User: How does this antibody Fv sit on its target, an HxlR family transcriptional regulator?

Target: MKRSQVDGSDNKENISDSQEPYFGYTLSIISGKWKLLIIYYLIKYGTVRYNELQRLLGKITYKTLSSTLKEMQNDGLVHREEYPQIPPKVEYSLTEKGQSLWPIIQEMCQWGENNKEK

Starting design: VH: QVQLQQSGPRLVRPSQTLSLTCAISGDSITLEYAGWSWIRQSPSRGLEWLGRTRYGSRWRNDYAVSVKSRITVNPDTSRNQFTLQLNSVTPEDTALYYCARTPPGIDAPPPDFAYWGQGTLVTVSS VL: QSALTQPASVSGSPGQSITISCTGTSSDVRNLFFYSWYQQHPDKAPKVLLYEGKPASSGVSSRFSGSKSGNTASLTISGLQAEDQADYHCSSLIVNGILVFGGGTKLTVL

A model of the two together, with the target as the first chain:
Amino acid sequence: MKRSQVDGSDNKENISDSQEPYFGYTLSIISGKWKLLIIYYLIKYGTVRYNELQRLLGKITYKTLSSTLKEMQNDGLVHREEYPQIPPKVEYSLTEKGQSLWPIIQEMCQWGENNKEK
Amino acid sequence: QVQLQQSGPRLVRPSQTLSLTCAISGDSITLEYAGWSWIRQSPSRGLEWLGRTRYGSRWRNDYAVSVKSRITVNPDTSRNQFTLQLNSVTPEDTALYYCARTPPGIDAPPPDFAYWGQGTLVTVSS
Amino acid sequence: QSALTQPASVSGSPGQSITISCTGTSSDVRNLFFYSWYQQHPDKAPKVLLYEGKPASSGVSSRFSGSKSGNTASLTISGLQAEDQADYHCSSLIVNGILVFGGGTKLTVL
């Protein structure tokens, strides 16, 4: 039996691949302070310029927003479009995959509505 | 104050292209993230949003699934107007057509109220 | 087949209050976004009354009020008057700015 000697000694990030692949996968792409908020604003507002998205999020730094959006792009959740004008404009929107998270976001909103005291 | 003035033919034969124009005064069509839409109304289906053009970093179009294969909405910045083209029409496309400014989907101040054109009744018949 | 369901008609007498409902029928409208109410008199374009439950302009009578709970928005007209007789439409944005309308409600003032 070729046990997973390459992967059996791995750390916790392999939980999504070995034990709870579907729930773990979802956690791996939406986890973090900002990703769900970014998805929420892109669902709500559609296509958003980078600096407008930063302003909507408030306290996020340029470095954190840029790295977060790059991760989301690599995960196939957002589409980045750059317009080669001077100065360049960059806009973000959800891909079809990113949009398919909408029912989950709706349930989160509903749960918050039901559980948040005034 | 924004006004929308429609023009275009009122009779179109089946299989042809329905083409309508909406001229805008009082604001620029390039008002960032404002939506410039076509909406139609028929007795059997009520109001039906067809599609929109919107300027951000580029022009973006969104279309209702029901007409997506046949519709084009084109902005014309030099004339401050936008057009509807609906290809391969059938009698089911007979309706009162409106252009409208719908609320932008982004960070604009609470939108100016949606403005509607006067309406154009288009009949699709042989 | 509308993603938003409205009653086909409602009626009321002058001075009464009436309520018109607008209910999302799919997962895309489970929490209405950018929802609006429109009034349309015969042979006229629709006129927006409420946007996100608030008057769309200072010209909208305070007799028109709106509320939302989950996937249902409500338009209430108090102190019903003859000129309120019209068609009433709700709308909502869904994903990526796709706009949908309800089927419309004819209000008859008796």

Model: VH meets a charged patch around the target's strands. VH S57, R58 and R60 gather at target E81, Y83 and E91, while VH E32 forms a salt bridge with target R49. VL lies along the helices, with VL F33 and V95 against target W102 and VL R30 paired with target E107.

Numbering is sequential along each chain, and binder residues are marked VH or VL. All structures and binding effects here are computed, not measured.

User: What's the binding verdict on VH D107E?

Model: Indifferent: no real change is predicted. In CDR-H3, the aspartate forms a salt bridge with target R55 but sits near the like charge of target E52. The longer glutamate makes no lasting contact, so losing an attraction and a repulsion may even out. The starting design remains the working design.

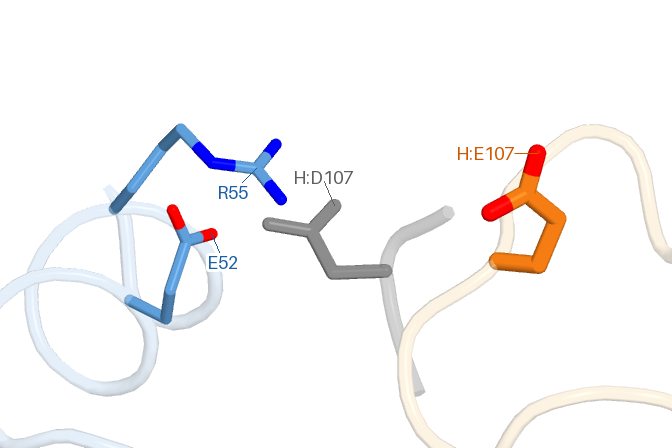
VH D107E near target E52 and R55, with the old side chain gray, the new one orange and target residues blue. Throughout, dashed lines are the polar contacts of just the one model drawn; the description keeps to bonds found in a majority of the models.

User: If VH S57N were the only difference from the working design, would binding remain the same?

Model: Yes, it is predicted to stay about the same. Like serine, asparagine at this CDR-H2 position rests against target Y83, K89 and E91 and hydrogen-bonds to E91, though a backbone bond is lost. Either small polar residue seems adequate, and serine stays.

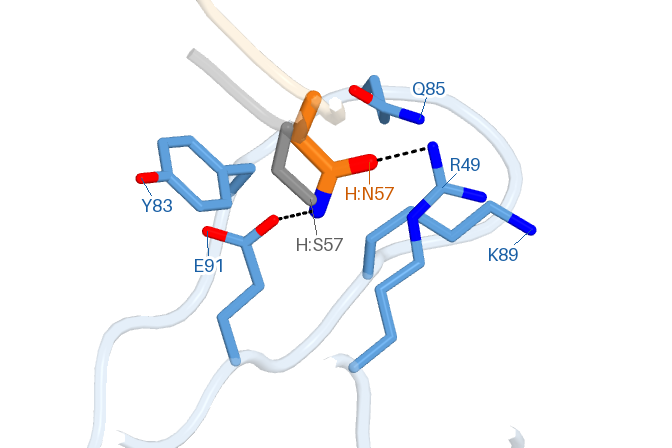
VH S57N with target Y83, K89 and E91.

User: Identify the impact of VH R58L on binding strength.

Model: Predicted strength is essentially unaffected. The CDR-H2 arginine pairs with target E81 and hydrogen-bonds to target Y83. Leucine can do neither, and lies against target R49 in a different binding pose. That rearrangement may compensate, but the swap is not kept.

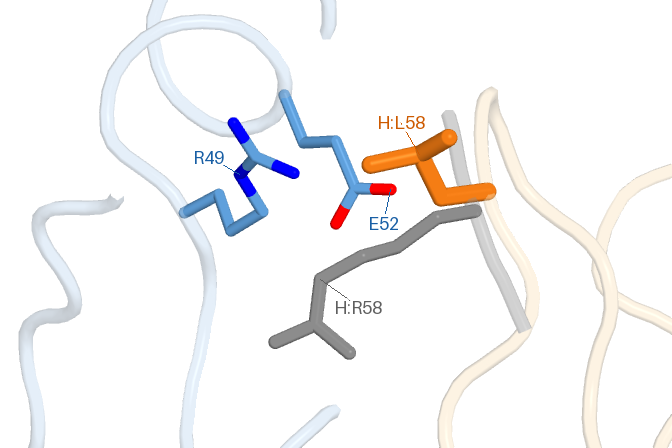
VH R58L near target R49 and E52, with the old binder laid onto the new pose.

User: Is VL N31G likely to make the binder stickier?

Model: No, the prediction is about unchanged. This CDR-L1 asparagine only grazes target W102, Q106 and C109, and glycine only grazes target Q110, so there seems little to lose. Elsewhere, VL R30 gains a backbone hydrogen bond to target Q106 and VL V95 meets target I43, without evident benefit. Asparagine stays.

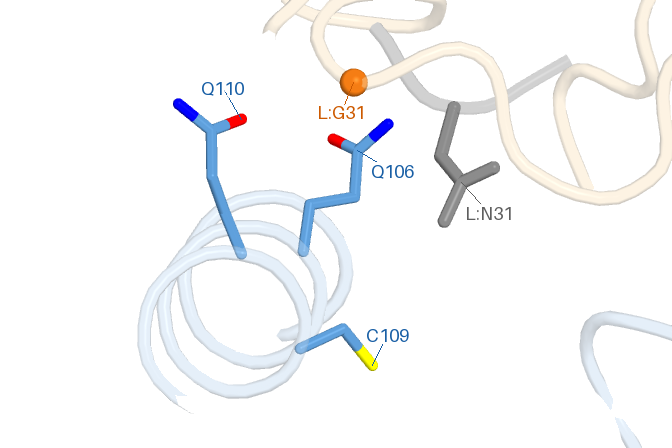
VL N31G with target Q106, C109 and Q110.

User: What's the verdict on VH I106L?

Model: Favorable: stronger binding is predicted. Isoleucine in CDR-H3 touches target Y45 and V48. Leucine keeps those, reaches target E52 and L56, and adds a hydrogen bond from its backbone to Y45. Branching farther from the backbone probably fits this largely hydrophobic patch better.

Elsewhere, VL L93 and N96 engage target I43, and VH Y33 trades its bond to target E91 for one to the backbone of target R49. The swap enters the working design.

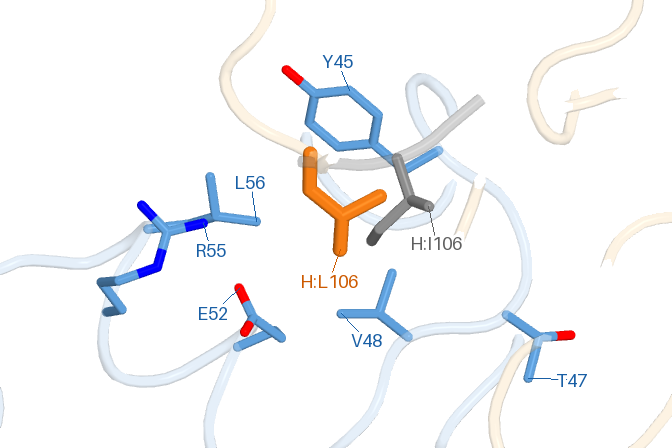
VH I106L among target Y45, V48, E52 and L56.

User: With VL F34P/N96S as the only difference, would binding remain the same?

Model: No, it is predicted to decrease. VL F34 in CDR-L1 lies against target Y40 and K44, while VL N96 in CDR-L3 touches target Q99 and bonds backbone to backbone with target I43. The variant cannot be placed reliably, so its contacts are unknown. Replacing an aromatic ring with proline could cost surface and distort the loop, but neither swap is isolated. Both are dropped.

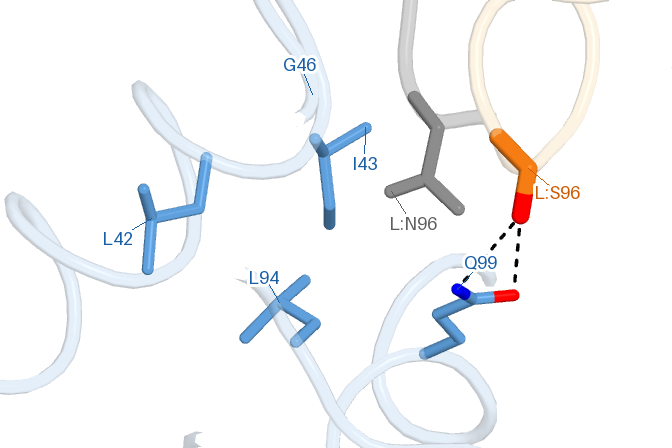
VL N96S with target I43, G46 and Q99.

User: Identify the impact of VH P111Y/VL G97Q.

Model: Predicted binding strength increases. In CDR-L3, glycine offers a backbone bond to target I43, whereas glutamine hydrogen-bonds to the backbone of target I43 and K44 and rests on target G46. In CDR-H3, tyrosine brushes target K44 where proline had no stable contact, and neighboring VH P110 settles against target Y45.

These gains apparently outweigh backbone bonds lost at VL S27, I94 and N96, though the credit can't be divided between the swaps. Both are carried forward.

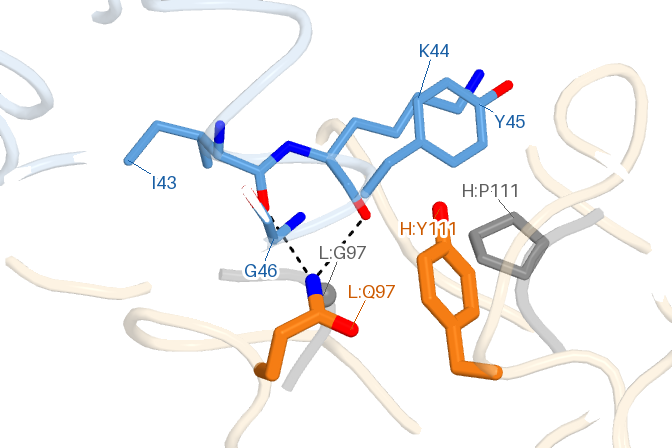
VH P111Y/VL G97Q with target I43, K44, Y45 and G46.

User: Is VH R58Y likely to make it stickier?

Model: No, it is predicted to be far less sticky. Arginine's links to target E81 and Y83 give way to tyrosine contacts with target K89 and E91, and the pose shifts. VH Y33 and R60 gain hydrogen bonds, but VH E32 loses target R49, VH R54 loses target Y45, and VH S57 loses target Y83.

Since leucine is tolerated here in the starting design, the bulky ring displacing its neighbors is a likelier cause than lost charge alone. Arginine stays.

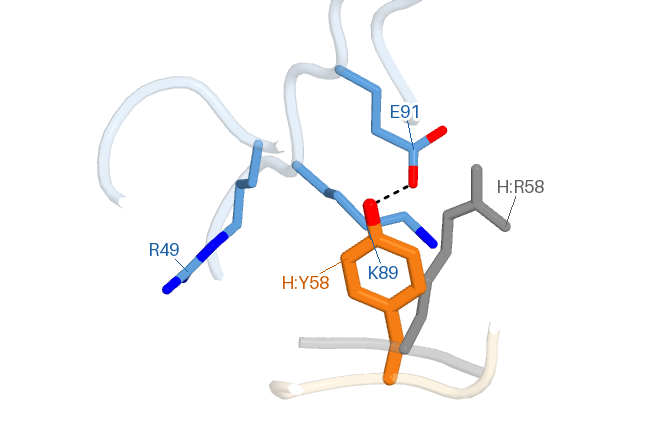
VH R58Y near target R49, K89 and E91, with the old binder laid onto the new pose.

User: What's the binding verdict on VL S27T?

Model: Indifferent: modelled binding hardly moves. Serine and threonine both just skim target Q106 from CDR-L1, so the extra methyl group seems to have nothing to press against. The working design is unchanged.

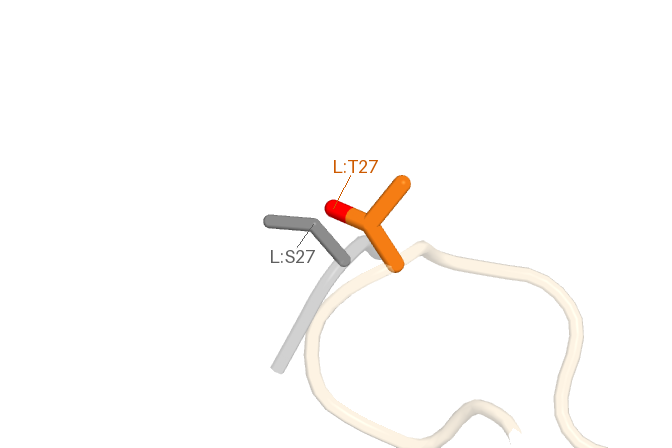
VL S27T, with no target residue close enough to be drawn.

User: If only VH P110S were added, would binding remain the same?

Model: No, a decrease is expected. This CDR-H3 proline nestles against target K44 and Y45. Serine holds neither, and VH L106 loses its backbone bond to target Y45. The ring probably supplies both nonpolar surface and a useful loop shape, and it is retained.

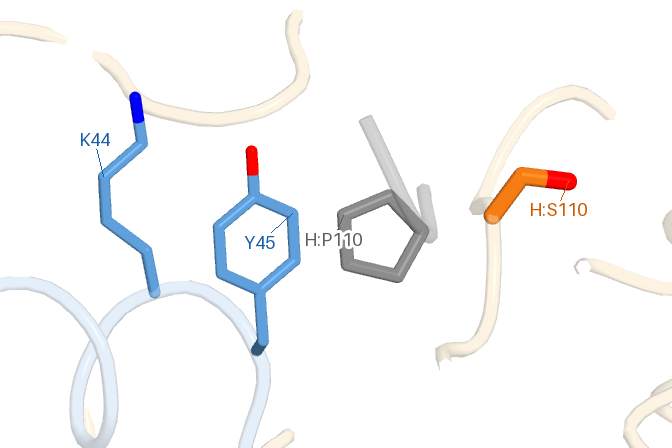
VH P110S beside target K44 and Y45.

User: Identify the impact of VH R54L/R60T.

Model: Predicted binding strength falls sharply. In CDR-H2, VH R54 hydrogen-bonds to the backbone of target Y45. VH R60 forms salt bridges with target E81 and E91, bonds to target Y83 and touches target T47. No dependable pose emerges for the variant. Shorter, uncharged side chains presumably cannot sustain this network, but either swap or both could be responsible. Neither is kept.

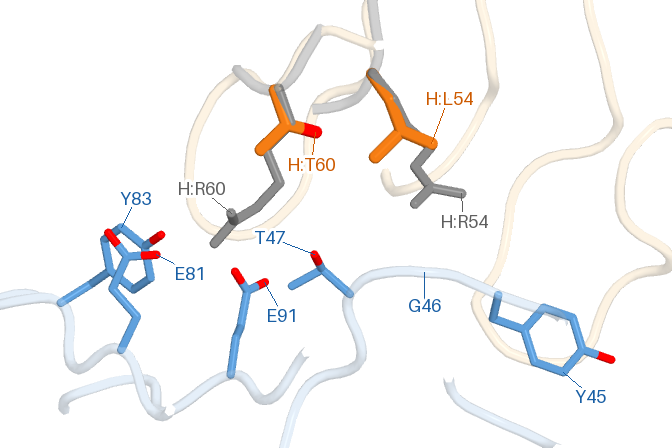
VH R54L/R60T near target Y45, E81, Y83 and E91, with the variant laid onto the earlier design's pose.

User: Is VH Y55F/R60L likely to make the binder stickier?

Model: No, it is expected to bind about as before. VH Y55 in CDR-H2 only brushes target Q85, and phenylalanine has no lasting contact. VH L60 still touches target T47 but gives up arginine's polar links. VH R58 also loses target E81 and VH P110 loses target Y45, while VH Y33 gains a bond to target E52.

The contacts don't explain why so much loss is tolerated. The result hints that the previous variant suffers from losing VH R54, or both arginines together. These swaps are not adopted.

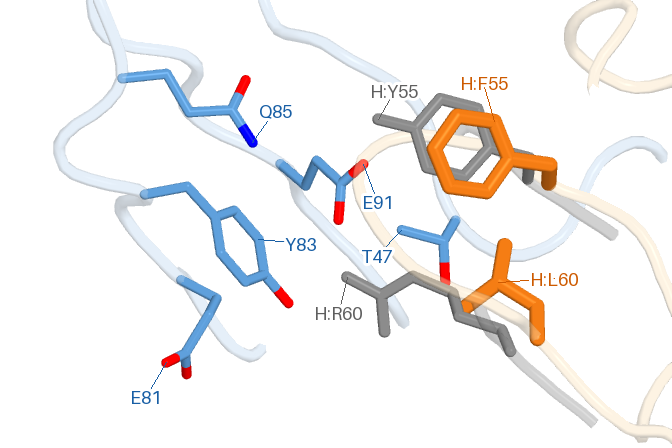
VH Y55F/R60L with target T47, E81, Y83, Q85 and E91.

User: What's the verdict on VH D107L?

Model: Unfavorable: weaker binding is predicted. Leucine exchanges the salt bridge to target R55 for contact with target Y45, E52 and L56. Meanwhile VH L106 leaves target Y45 for R49, and VH S57 no longer rests against target E91. Glutamate loses the same bridge harmlessly, so the trouble may be that adjacent leucines compete for one patch. Aspartate stays.

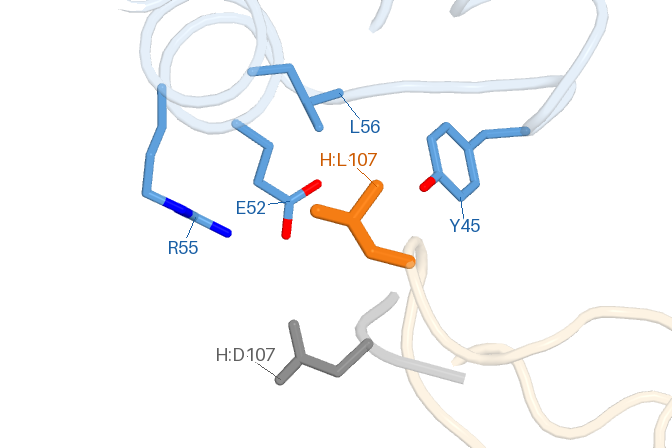
VH D107L near target Y45, E52, R55 and L56, with the old binder laid onto the new pose.

User: If VL Q97H were the only difference, would binding remain the same?

Model: No, computed binding decreases. Histidine keeps the bond to the backbone of target I43 and lies against target I43 and G46, but misses the backbone of target K44. Its rigid ring probably cannot match the bonding geometry of a flexible amide. Glutamine stays.

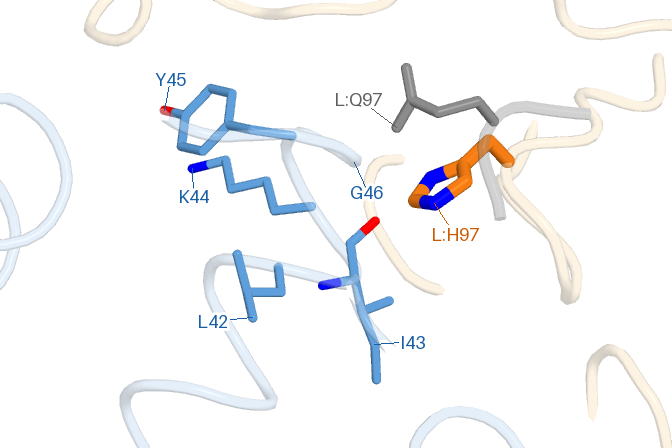
VL Q97H with target I43, K44 and G46.

User: Identify the impact of VL N31F.

Model: Binding strength is predicted to increase. In the working design, this asparagine now touches and hydrogen-bonds to target Q106. Phenylalanine gives up those bonds but spreads across target Q106, E107 and Q110, and VL E52 gains a salt bridge with target K44.

Even polar helix residues have nonpolar stems that a ring can cover, which may be why phenylalanine helps where glycine does not. The swap joins the working design.

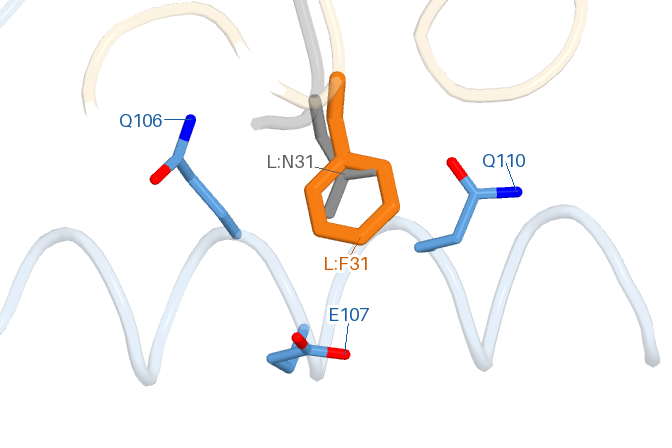
VL N31F with target Q106, E107 and Q110.

User: Is VH E32D/VL F33I likely to make it stickier?

Model: No, little change is predicted. In CDR-H1, the shorter aspartate keeps the salt bridge to target R49 but not to target K89, while VH G56 gains a backbone bond to target R49. In CDR-L1, isoleucine still meets target C109 and trades target Q106 for W102. Each swap preserves the general chemistry, which may be enough. Neither is carried forward.

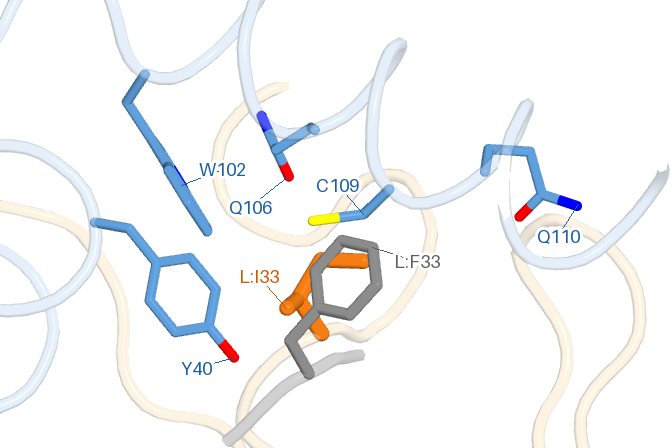
VL F33I with target W102, Q106 and C109.

User: What's the binding verdict on VH Y33Q?

Model: Indifferent: no real change is expected. The CDR-H1 tyrosine hydrogen-bonds to the backbone of target R49, whereas glutamine merely skims target T47. VH E32 loses target K89 and VH S57 loosens on target E91, but VL F31 gains contacts with target Q106, C109 and E113, perhaps balancing the losses. Tyrosine stays.

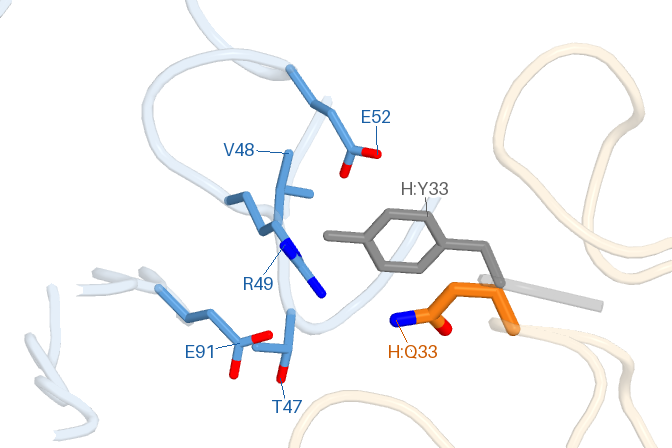
VH Y33Q with target T47, R49 and E91.

User: Which design comes out best overall?

Model: The one carrying VH I106L/P111Y and VL N31F/G97Q. It is predicted to bind far better than the start, with moderate confidence in the modelled interface.

Final design: VH: QVQLQQSGPRLVRPSQTLSLTCAISGDSITLEYAGWSWIRQSPSRGLEWLGRTRYGSRWRNDYAVSVKSRITVNPDTSRNQFTLQLNSVTPEDTALYYCARTPPGLDAPPYDFAYWGQGTLVTVSS VL: QSALTQPASVSGSPGQSITISCTGTSSDVRFLFFYSWYQQHPDKAPKVLLYEGKPASSGVSSRFSGSKSGNTASLTISGLQAEDQADYHCSSLIVNQILVFGGGTKLTVL

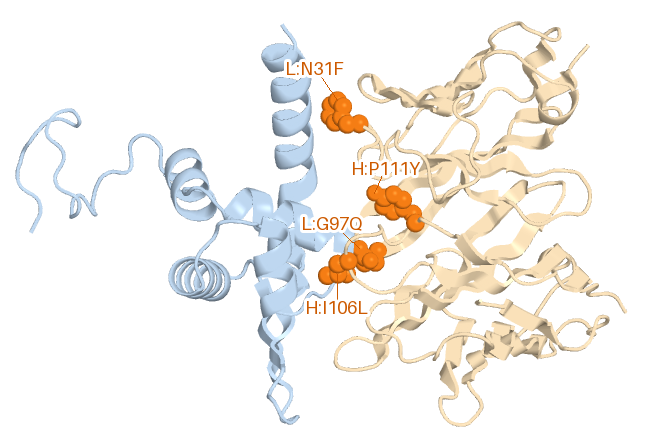
The whole final complex, with the target pale blue, the binder pale orange and side chains that differ from the start as orange spheres.

User: What does this target want from a binder?

Model: Around target I43 to V48, the predictions favor close nonpolar fit combined with hydrogen bonds to the target's backbone. That means leucine at VH 106, proline at VH 110, probably arginine at VH 54, and glutamine at VL 97, which is introduced together with tyrosine at VH 111.

Along the helix from target W102 to Q110, they favor an aromatic ring at VL 31 and hydrophobic side chains at VL 33, 34 and 95. Salt bridges from VL R30, E52 and K68 to target E107, K44 and E113, respectively, border that patch.

The strand side is more forgiving. It accommodates either acid at VH 32 and a small polar residue at VH 57, and although VH R58 and R60 pair with target glutamates, neither appears indispensable.

The predictions argue against tyrosine at VH 58, leucine at VH 107, serine at VH 110 and histidine at VL 97, as well as the pairs VH R54L/R60T and VL F34P/N96S. Overall, they favor swaps that add contact while preserving the hold on target Y45 and its neighbors.